Mutating a nanobody against glutamyl-tRNA synthetase

The target is glutamyl-tRNA synthetase from Lactobacillaceae: MYQLHVKTKTKELVLTREEAPALENLLDALKVQRIDIQRNESDSEKLQKDWMNALVDFALRFWGSNGLTKKDVLAGVSAVDGYNEIMAAVVATLGYDDNDDDEGDDPKE

The starting nanobody binder, numbered sequentially along its chain, is: QVQLVESGGGSVQAGGSLRLSCAASGSTDSIDYYGWFRQAPGKEREGVAALNVKFRLPYYADSVKGRFTVSLDNAKNTVYLQMNSLKPEDTALYYCAARSGPPFGSLRPENYDYWGQGTQVTVSA

All structures and binding effects here are computer predictions, not measurements.

1. Q: Suppose someone swaps in L57Y. Is that a predicted upgrade for binding? A: No, a large downgrade. The binder's L57, in CDR2, rests against target V91 and Y96, and with tyrosine the model cannot place the binder reliably. This greasy spot may lack room for a bigger, more polar side chain. The starting sequence remains the best design so far.

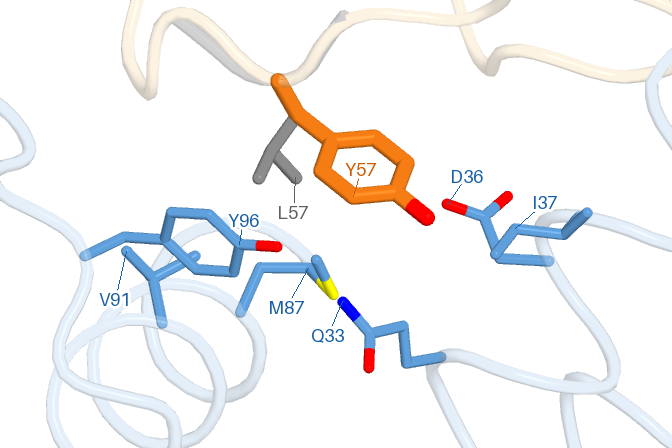
L57Y overlaid on the earlier pose near target V91 and Y96, with the old side chain gray, the new one orange and target residues blue. Only one of the repeated predictions is pictured each time, with dashes for its possible hydrogen bonds; the description keeps to bonds found in a majority of the models.

2. Q: If F55Y+G101M goes into the binder, is the modelled complex more or less stable? A: Much less stable, with no dependable pose. F55 in CDR2 lies against helical target residues N84, M87, A88 and V91, while G101 in CDR3 has no lasting contact. A hydroxyl may suit that mostly nonpolar patch poorly, but methionine could also disturb CDR3.

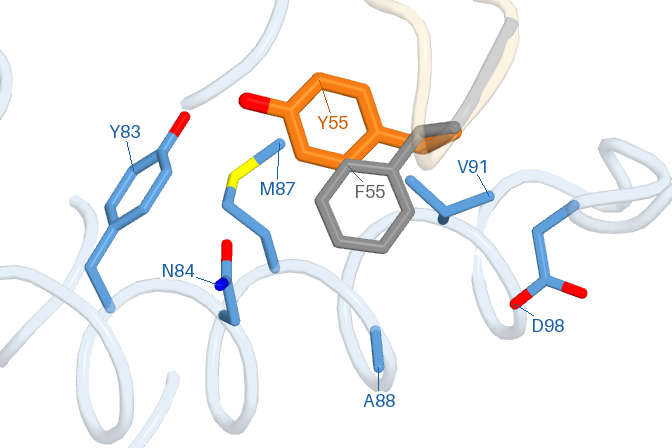
F55Y overlaid on the earlier pose beside target N84, M87, A88 and V91.

3. Q: What does Y59N+F104W do to predicted affinity? A: It lowers it sharply, leaving the pose uncertain. Y59 in CDR2 both leans on and hydrogen-bonds to target D36, and F104 in CDR3 touches target Q48 and M52. Asparagine may be too short, or tryptophan too bulky.

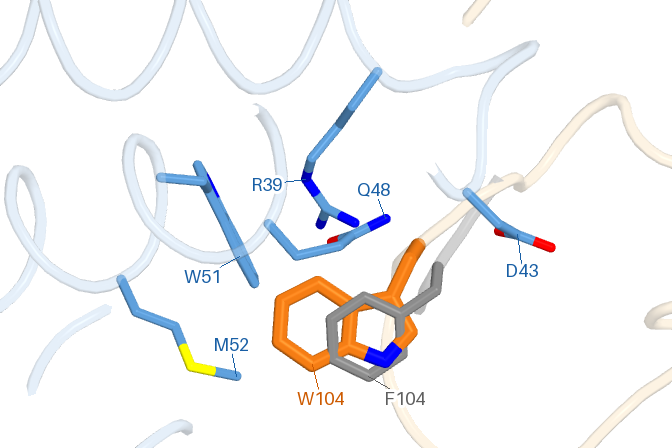
F104W overlaid on the earlier pose near target Q48, W51 and M52.

4. Q: Can you tell me whether Y59F makes this a weaker binder in the model? A: Yes, far weaker, and no convincing pose emerges. Phenylalanine keeps the ring and removes only the hydroxyl, which suggests that the hydrogen bond to target D36 is an important anchor.

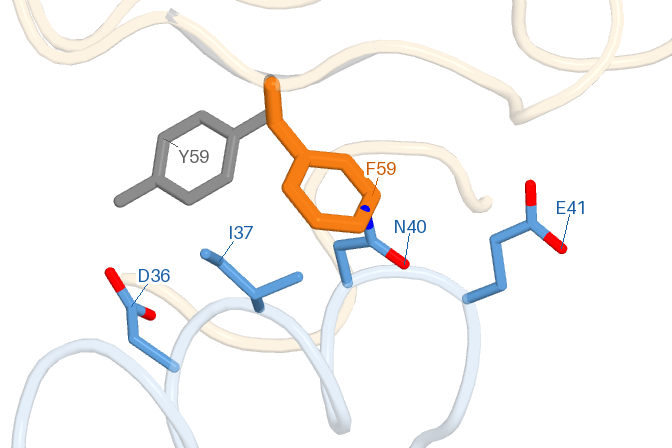
Y59F overlaid on the earlier pose near target D36, I37 and N40.

5. Q: Would Y33R+Y59L be a predicted upgrade? A: No, a large downgrade with an unsettled pose. Y33 in CDR1 only grazes target Y83. Leucine at 59 cannot hydrogen-bond to target D36, which fits trial 4, although the new arginine may contribute too.

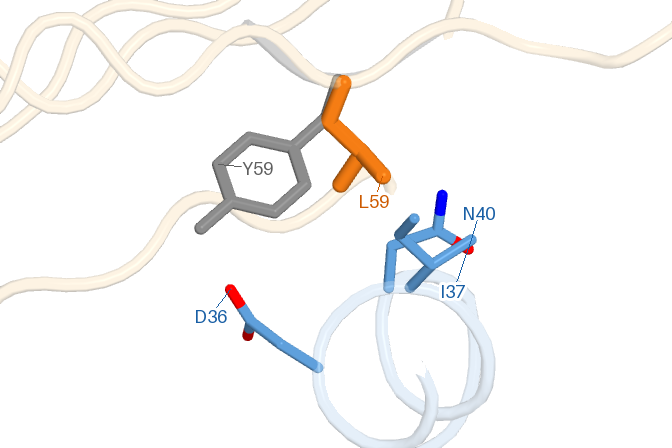
Y59L overlaid on the earlier pose near target D36, I37 and N40.

6. Q: With R56V+R108E, is the computed complex more or less stable? A: Much less stable, and its arrangement is unclear. R56 in CDR2 forms a salt bridge with target D100. R108 in CDR3 forms one with target D43, lies along target E41 to D43 and hydrogen-bonds to the E41 backbone. Both positive charges go, and glutamate may be repelled by that acidic stretch.

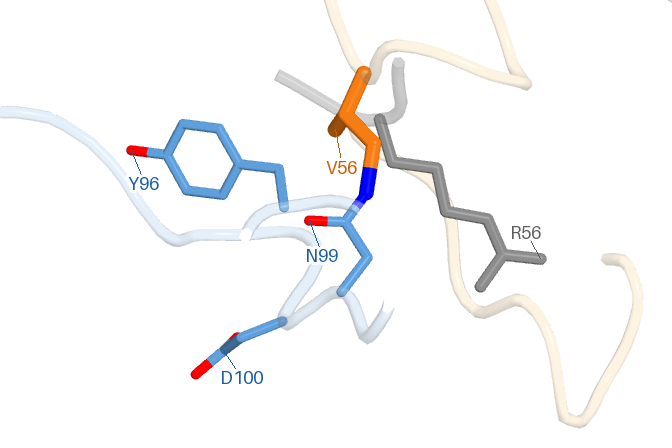
R56V near target Y96, N99 and D100.

7. Q: What does K54T+R108L do to expected affinity? A: It lowers it, with no trustworthy pose. K54 in CDR2 lies against target N84, which the shorter threonine may not reach. Leucine at 108 gives up the salt bridge to target D43, so either mutation could be responsible.

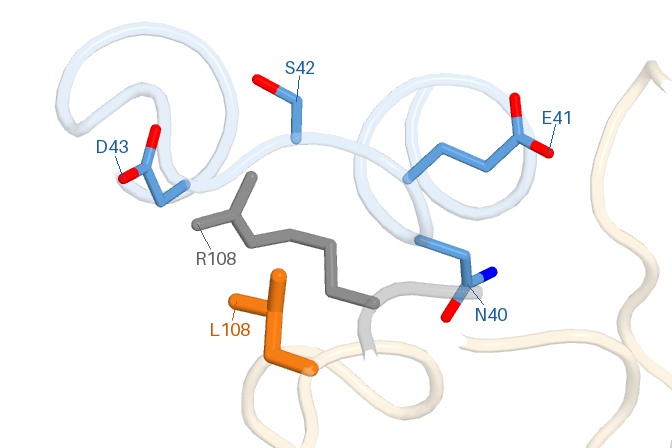
R108L beside target E41, S42 and D43.

8. Q: I wonder, does F104L+R108L make a weaker binder in the model? A: Not weaker; stronger, in fact. L108 loses arginine's polar bonds but still lies along target E41, S42 and D43. L104 leaves target M52 and only brushes target R39, D43 and Q48. These contacts do not explain the gain, but the salt bridge looks dispensable here, casting suspicion on K54T in trial 7. This becomes the best design so far.

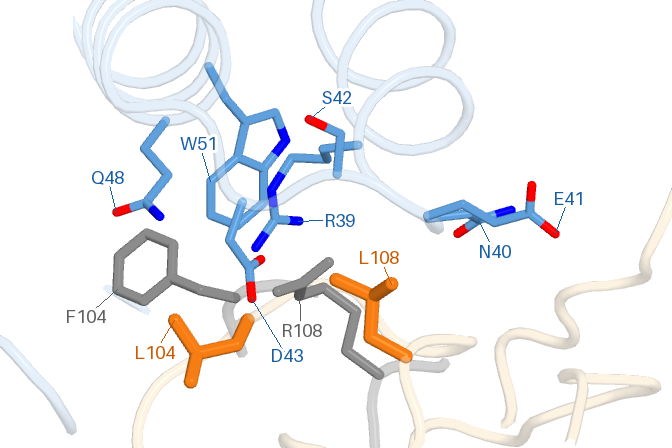
F104L+R108L near target R39, E41, S42, D43 and Q48.

9. Q: Suppose G105K+N111S goes in next. Is that a predicted upgrade? A: No, a large downgrade, and the model finds no firm placement. Both CDR3 residues hydrogen-bond to target D43, G105 through its backbone. Lysine may crowd the space beside the target loop despite its complementary charge, though serine's part is unknown.

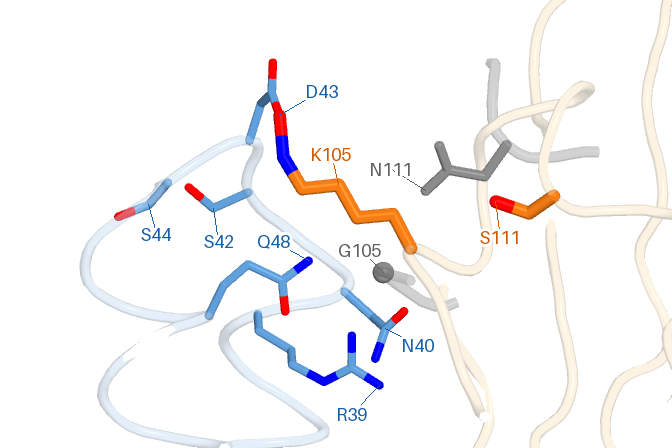
G105K+N111S near target N40, S42, D43 and Q48.

10. Q: Does Y59H+L108F make the modelled complex more or less stable? A: Much less stable, without a reliable pose. Y59 now touches target N40 as well as D36, and histidine may fall short of its hydrogen bond to D36. Phenylalanine might also fit target E41 to D43 less well than leucine.

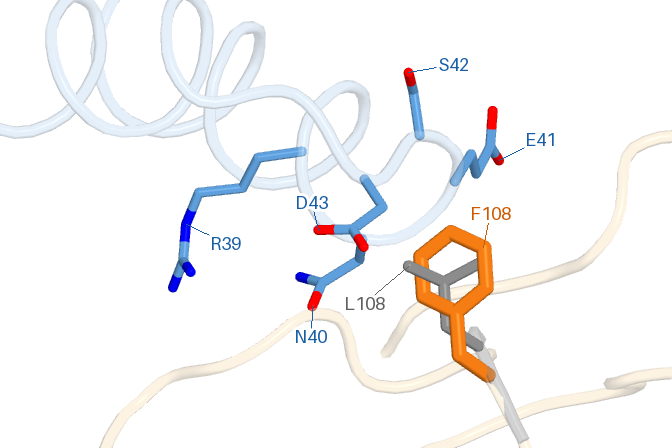
L108F beside target E41, S42 and D43.

11. Q: What does F55L+P103W+L108D do to computed affinity? A: It lowers it greatly, and the binder docks differently. L55 keeps target M87 but otherwise trades its patch for target D36 and a backbone hydrogen bond to target Q33. P103 in CDR3 had nestled against target W51 and Y83, its backbone bonded to target R39; neither W103 nor D108 holds any contact. Aspartate is plausibly unwelcome near the acidic loop, but no single cause is isolated.

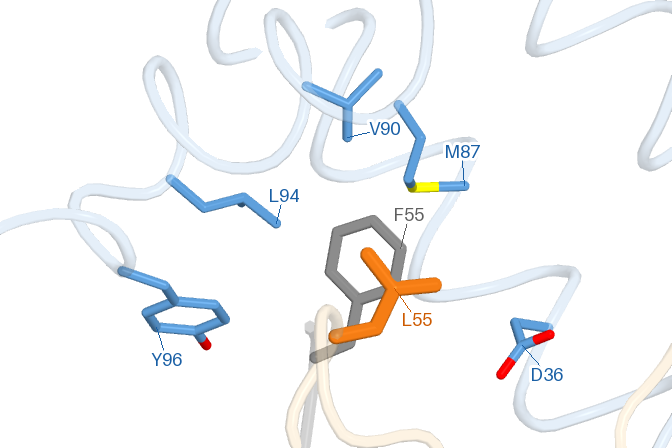
F55L, with the old binder overlaid on the new pose, near target D36 and M87.

12. Q: Might you tell me if G105A weakens predicted binding? A: It strengthens it. Alanine loses the backbone hydrogen bond to target D43 and lightly touches target R39, N40, S42 and Q48. The binder's Y60 gains a backbone hydrogen bond to target N40, P102 meets target V80, and E110 approaches the like-charged target D43. Meanwhile L57 leaves target Y96, and S106 and N111 each give up a hydrogen bond. The methyl group may fill a small gap or steady the loop. This is now the best design so far.

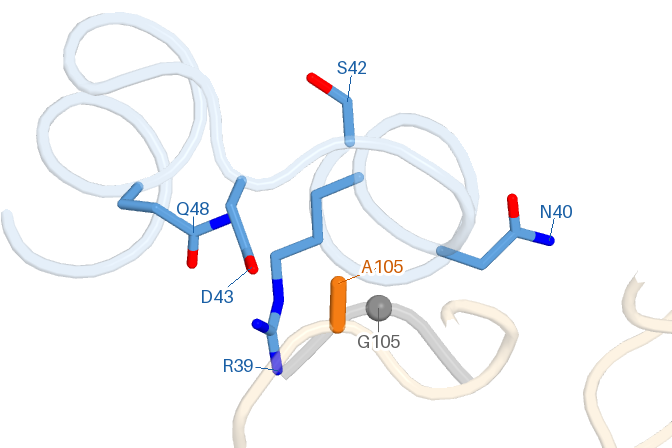
G105A among target R39, N40, S42, D43 and Q48.

13. Q: Is swapping in E110K a predicted upgrade? A: No, more of a wash. This CDR3 mutation turns repulsion from target D43 into a salt bridge, and L57 regains target Y96. Exposed charge pairs compete with water, which may be why so little changes. The trial 12 design stays.

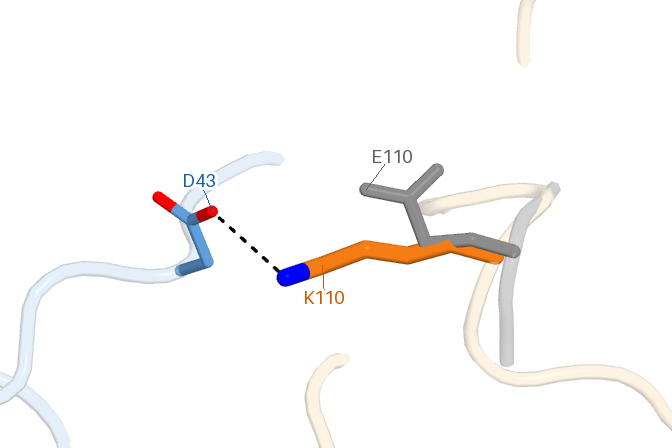
E110K beside target D43.

14. Q: With S100L+G101S+P103F in CDR3, is the modelled complex more or less stable? A: About equally stable, in a shifted pose. Position 100 stays clear of the target, and 101 loses its faint touch on target V80. F103 keeps the backbone bond to target R39 and the contact with Y83, exchanging target W51 for A79 and V80. This nonpolar area seems able to accept a ring, but the mutations are not kept.

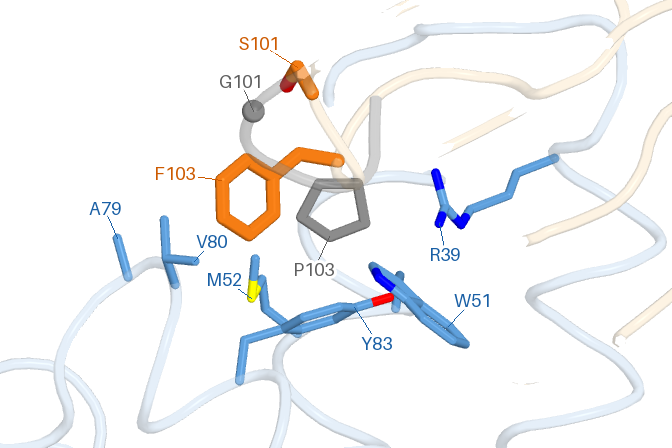
P103F+G101S near target R39, W51, A79, V80 and Y83.

15. Q: What does S100L+E110K do to predicted affinity? A: Nothing meaningful; it holds steady. L100 has no lasting contact, and K110 again pairs with target D43. A105 settles against target N40 as Y60 loses its bond there. The leucine adds nothing evident to trial 13, and neither mutation is carried forward.

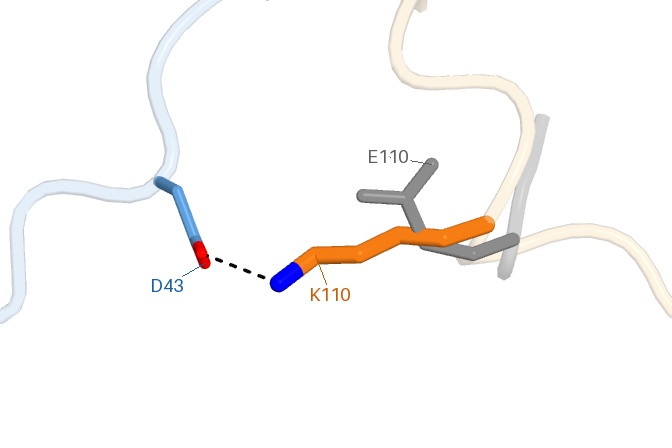
E110K next to target D43.

16. Q: I wonder whether Y59W+G101D gives a weaker binder in the model? A: Yes, far weaker, with the pose in doubt. Tryptophan is larger than tyrosine and lacks the hydroxyl that appears to hold target D36. Aspartate at 101, where glycine skims target V80, also brings negative charge toward an acidic protein.

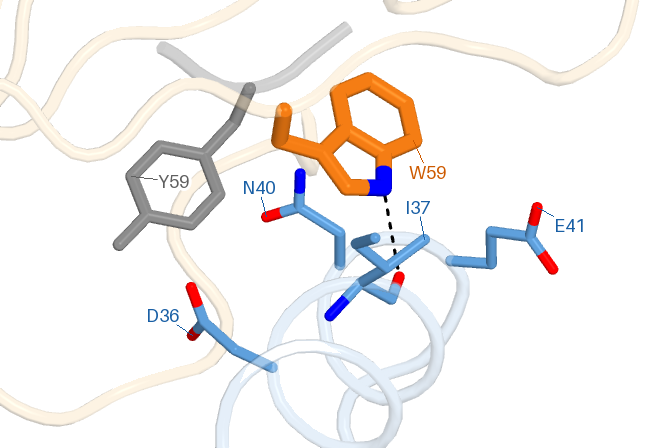
Y59W near target D36, I37 and N40.

17. Q: Suppose someone tries F55R+R56Y. Is that a predicted upgrade? A: No, a large downgrade. R55 still touches target M87, A88 and V91, but both it and K54 lose target N84. R56 no longer has a lasting contact in the best design so far, and tyrosine gains none. A charge on the nonpolar patch is the likelier problem, though it is not tested alone.

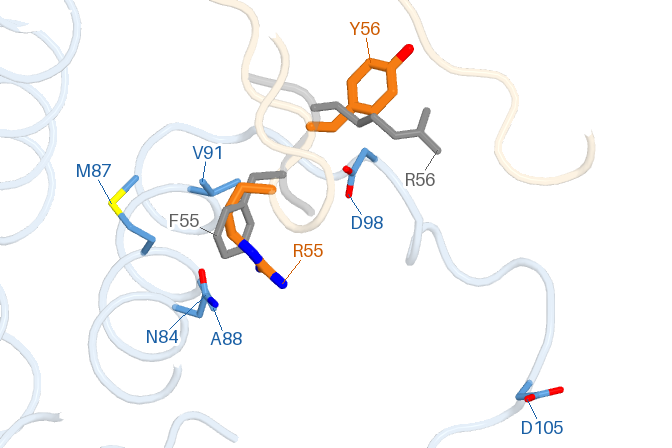
F55R+R56Y near target N84, M87, A88 and V91.

18. Q: If R56D+S106G+E110K goes in, is the computed complex more or less stable? A: More stable. D56, like the arginine, stays off the target. G106 in CDR3 keeps its backbone pairing with target N40 and adds another hydrogen bond to it, perhaps through glycine's flexibility. K110 pairs with target D43, L57 returns to target Y96, and A105 replaces Y60 against N40. Since E110K alone is neutral, the gain probably needs at least one of the other mutations. All three enter the best design so far.

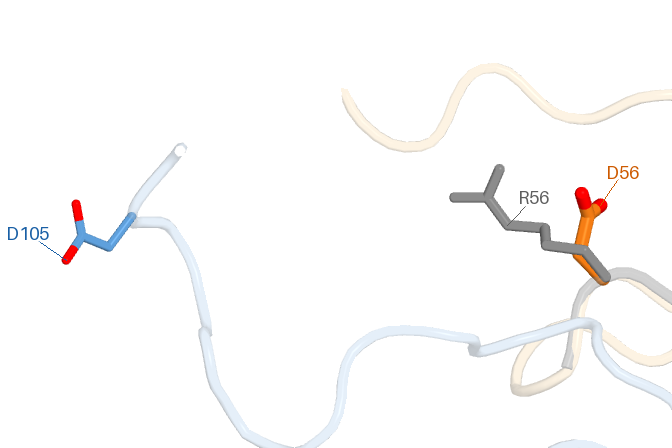
R56D near target D105.

19. Q: What does P103W+G106H+L107H do to expected affinity? A: It lowers it steeply, and no clear pose survives. P103 sits against target W51 and Y83, the backbones of G106 and L107 pair with target N40, and L107 also touches target E41. Bulkier side chains may pry this CDR3 stretch away, though their separate effects are unknown.

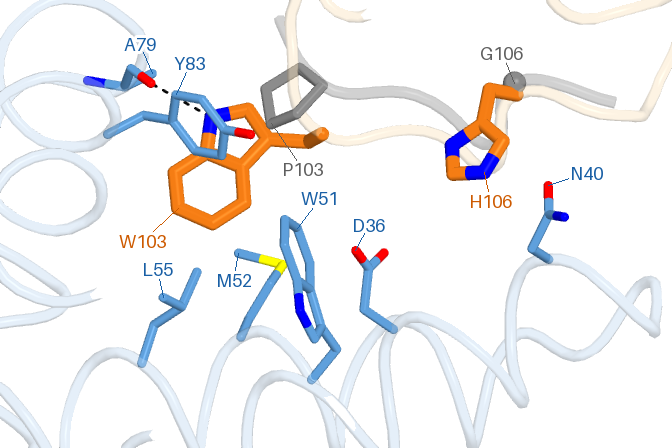
P103W+G106H near target N40, W51 and Y83.

The best design overall comes from trial 18. It carries R56D+F104L+G105A+S106G+R108L+E110K and is predicted to bind far better than the start, with a confidently modelled interface.

Its sequence is: QVQLVESGGGSVQAGGSLRLSCAASGSTDSIDYYGWFRQAPGKEREGVAALNVKFDLPYYADSVKGRFTVSLDNAKNTVYLQMNSLKPEDTALYYCAARSGPPLAGLLPKNYDYWGQGTQVTVSA

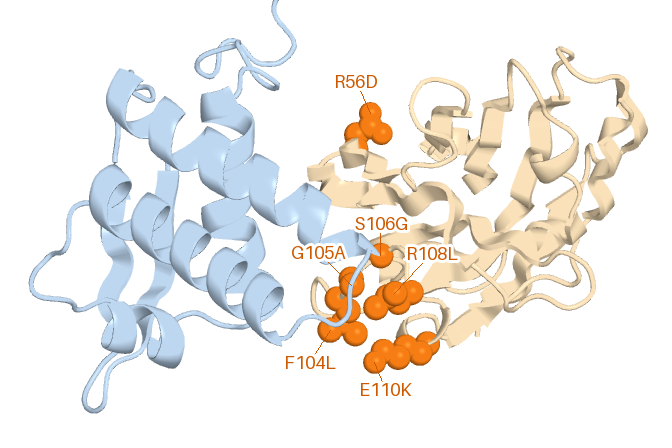
The final complex, with the target pale blue, the binder pale orange and side chains that differ from the start as orange spheres.

The predictions favor a binder that grips this target with CDR2 and CDR3. In CDR2, they favor tyrosine at 59 to hydrogen-bond with target D36, phenylalanine at 55 on the patch around target M87, A88 and V91, leucine at 57 against target Y96, and lysine at 54 beside target N84. The evidence is most direct for Y59 and L57, where single mutations are costly.

In CDR3, they favor a nonpolar residue at 103 against target Y83, with proline retained and phenylalanine tolerated in one combination. Small residues suit 105 and 106, where alanine and glycine sit close to target N40 and the backbones of 106 and 107 bond to it. Leucines at 107 and 108 cover target N40 to D43, and leucine at 104 is favored together with L108. Lysine at 110 complements target D43 but brings no predicted gain alone.

The predictions argue against replacing Y59 or putting tyrosine at 57. Less certainly, since these mutations come only in combinations, they disfavor replacing F55, tryptophan at 103 or 104, large side chains at 105 or 106, and acidic residues at 108.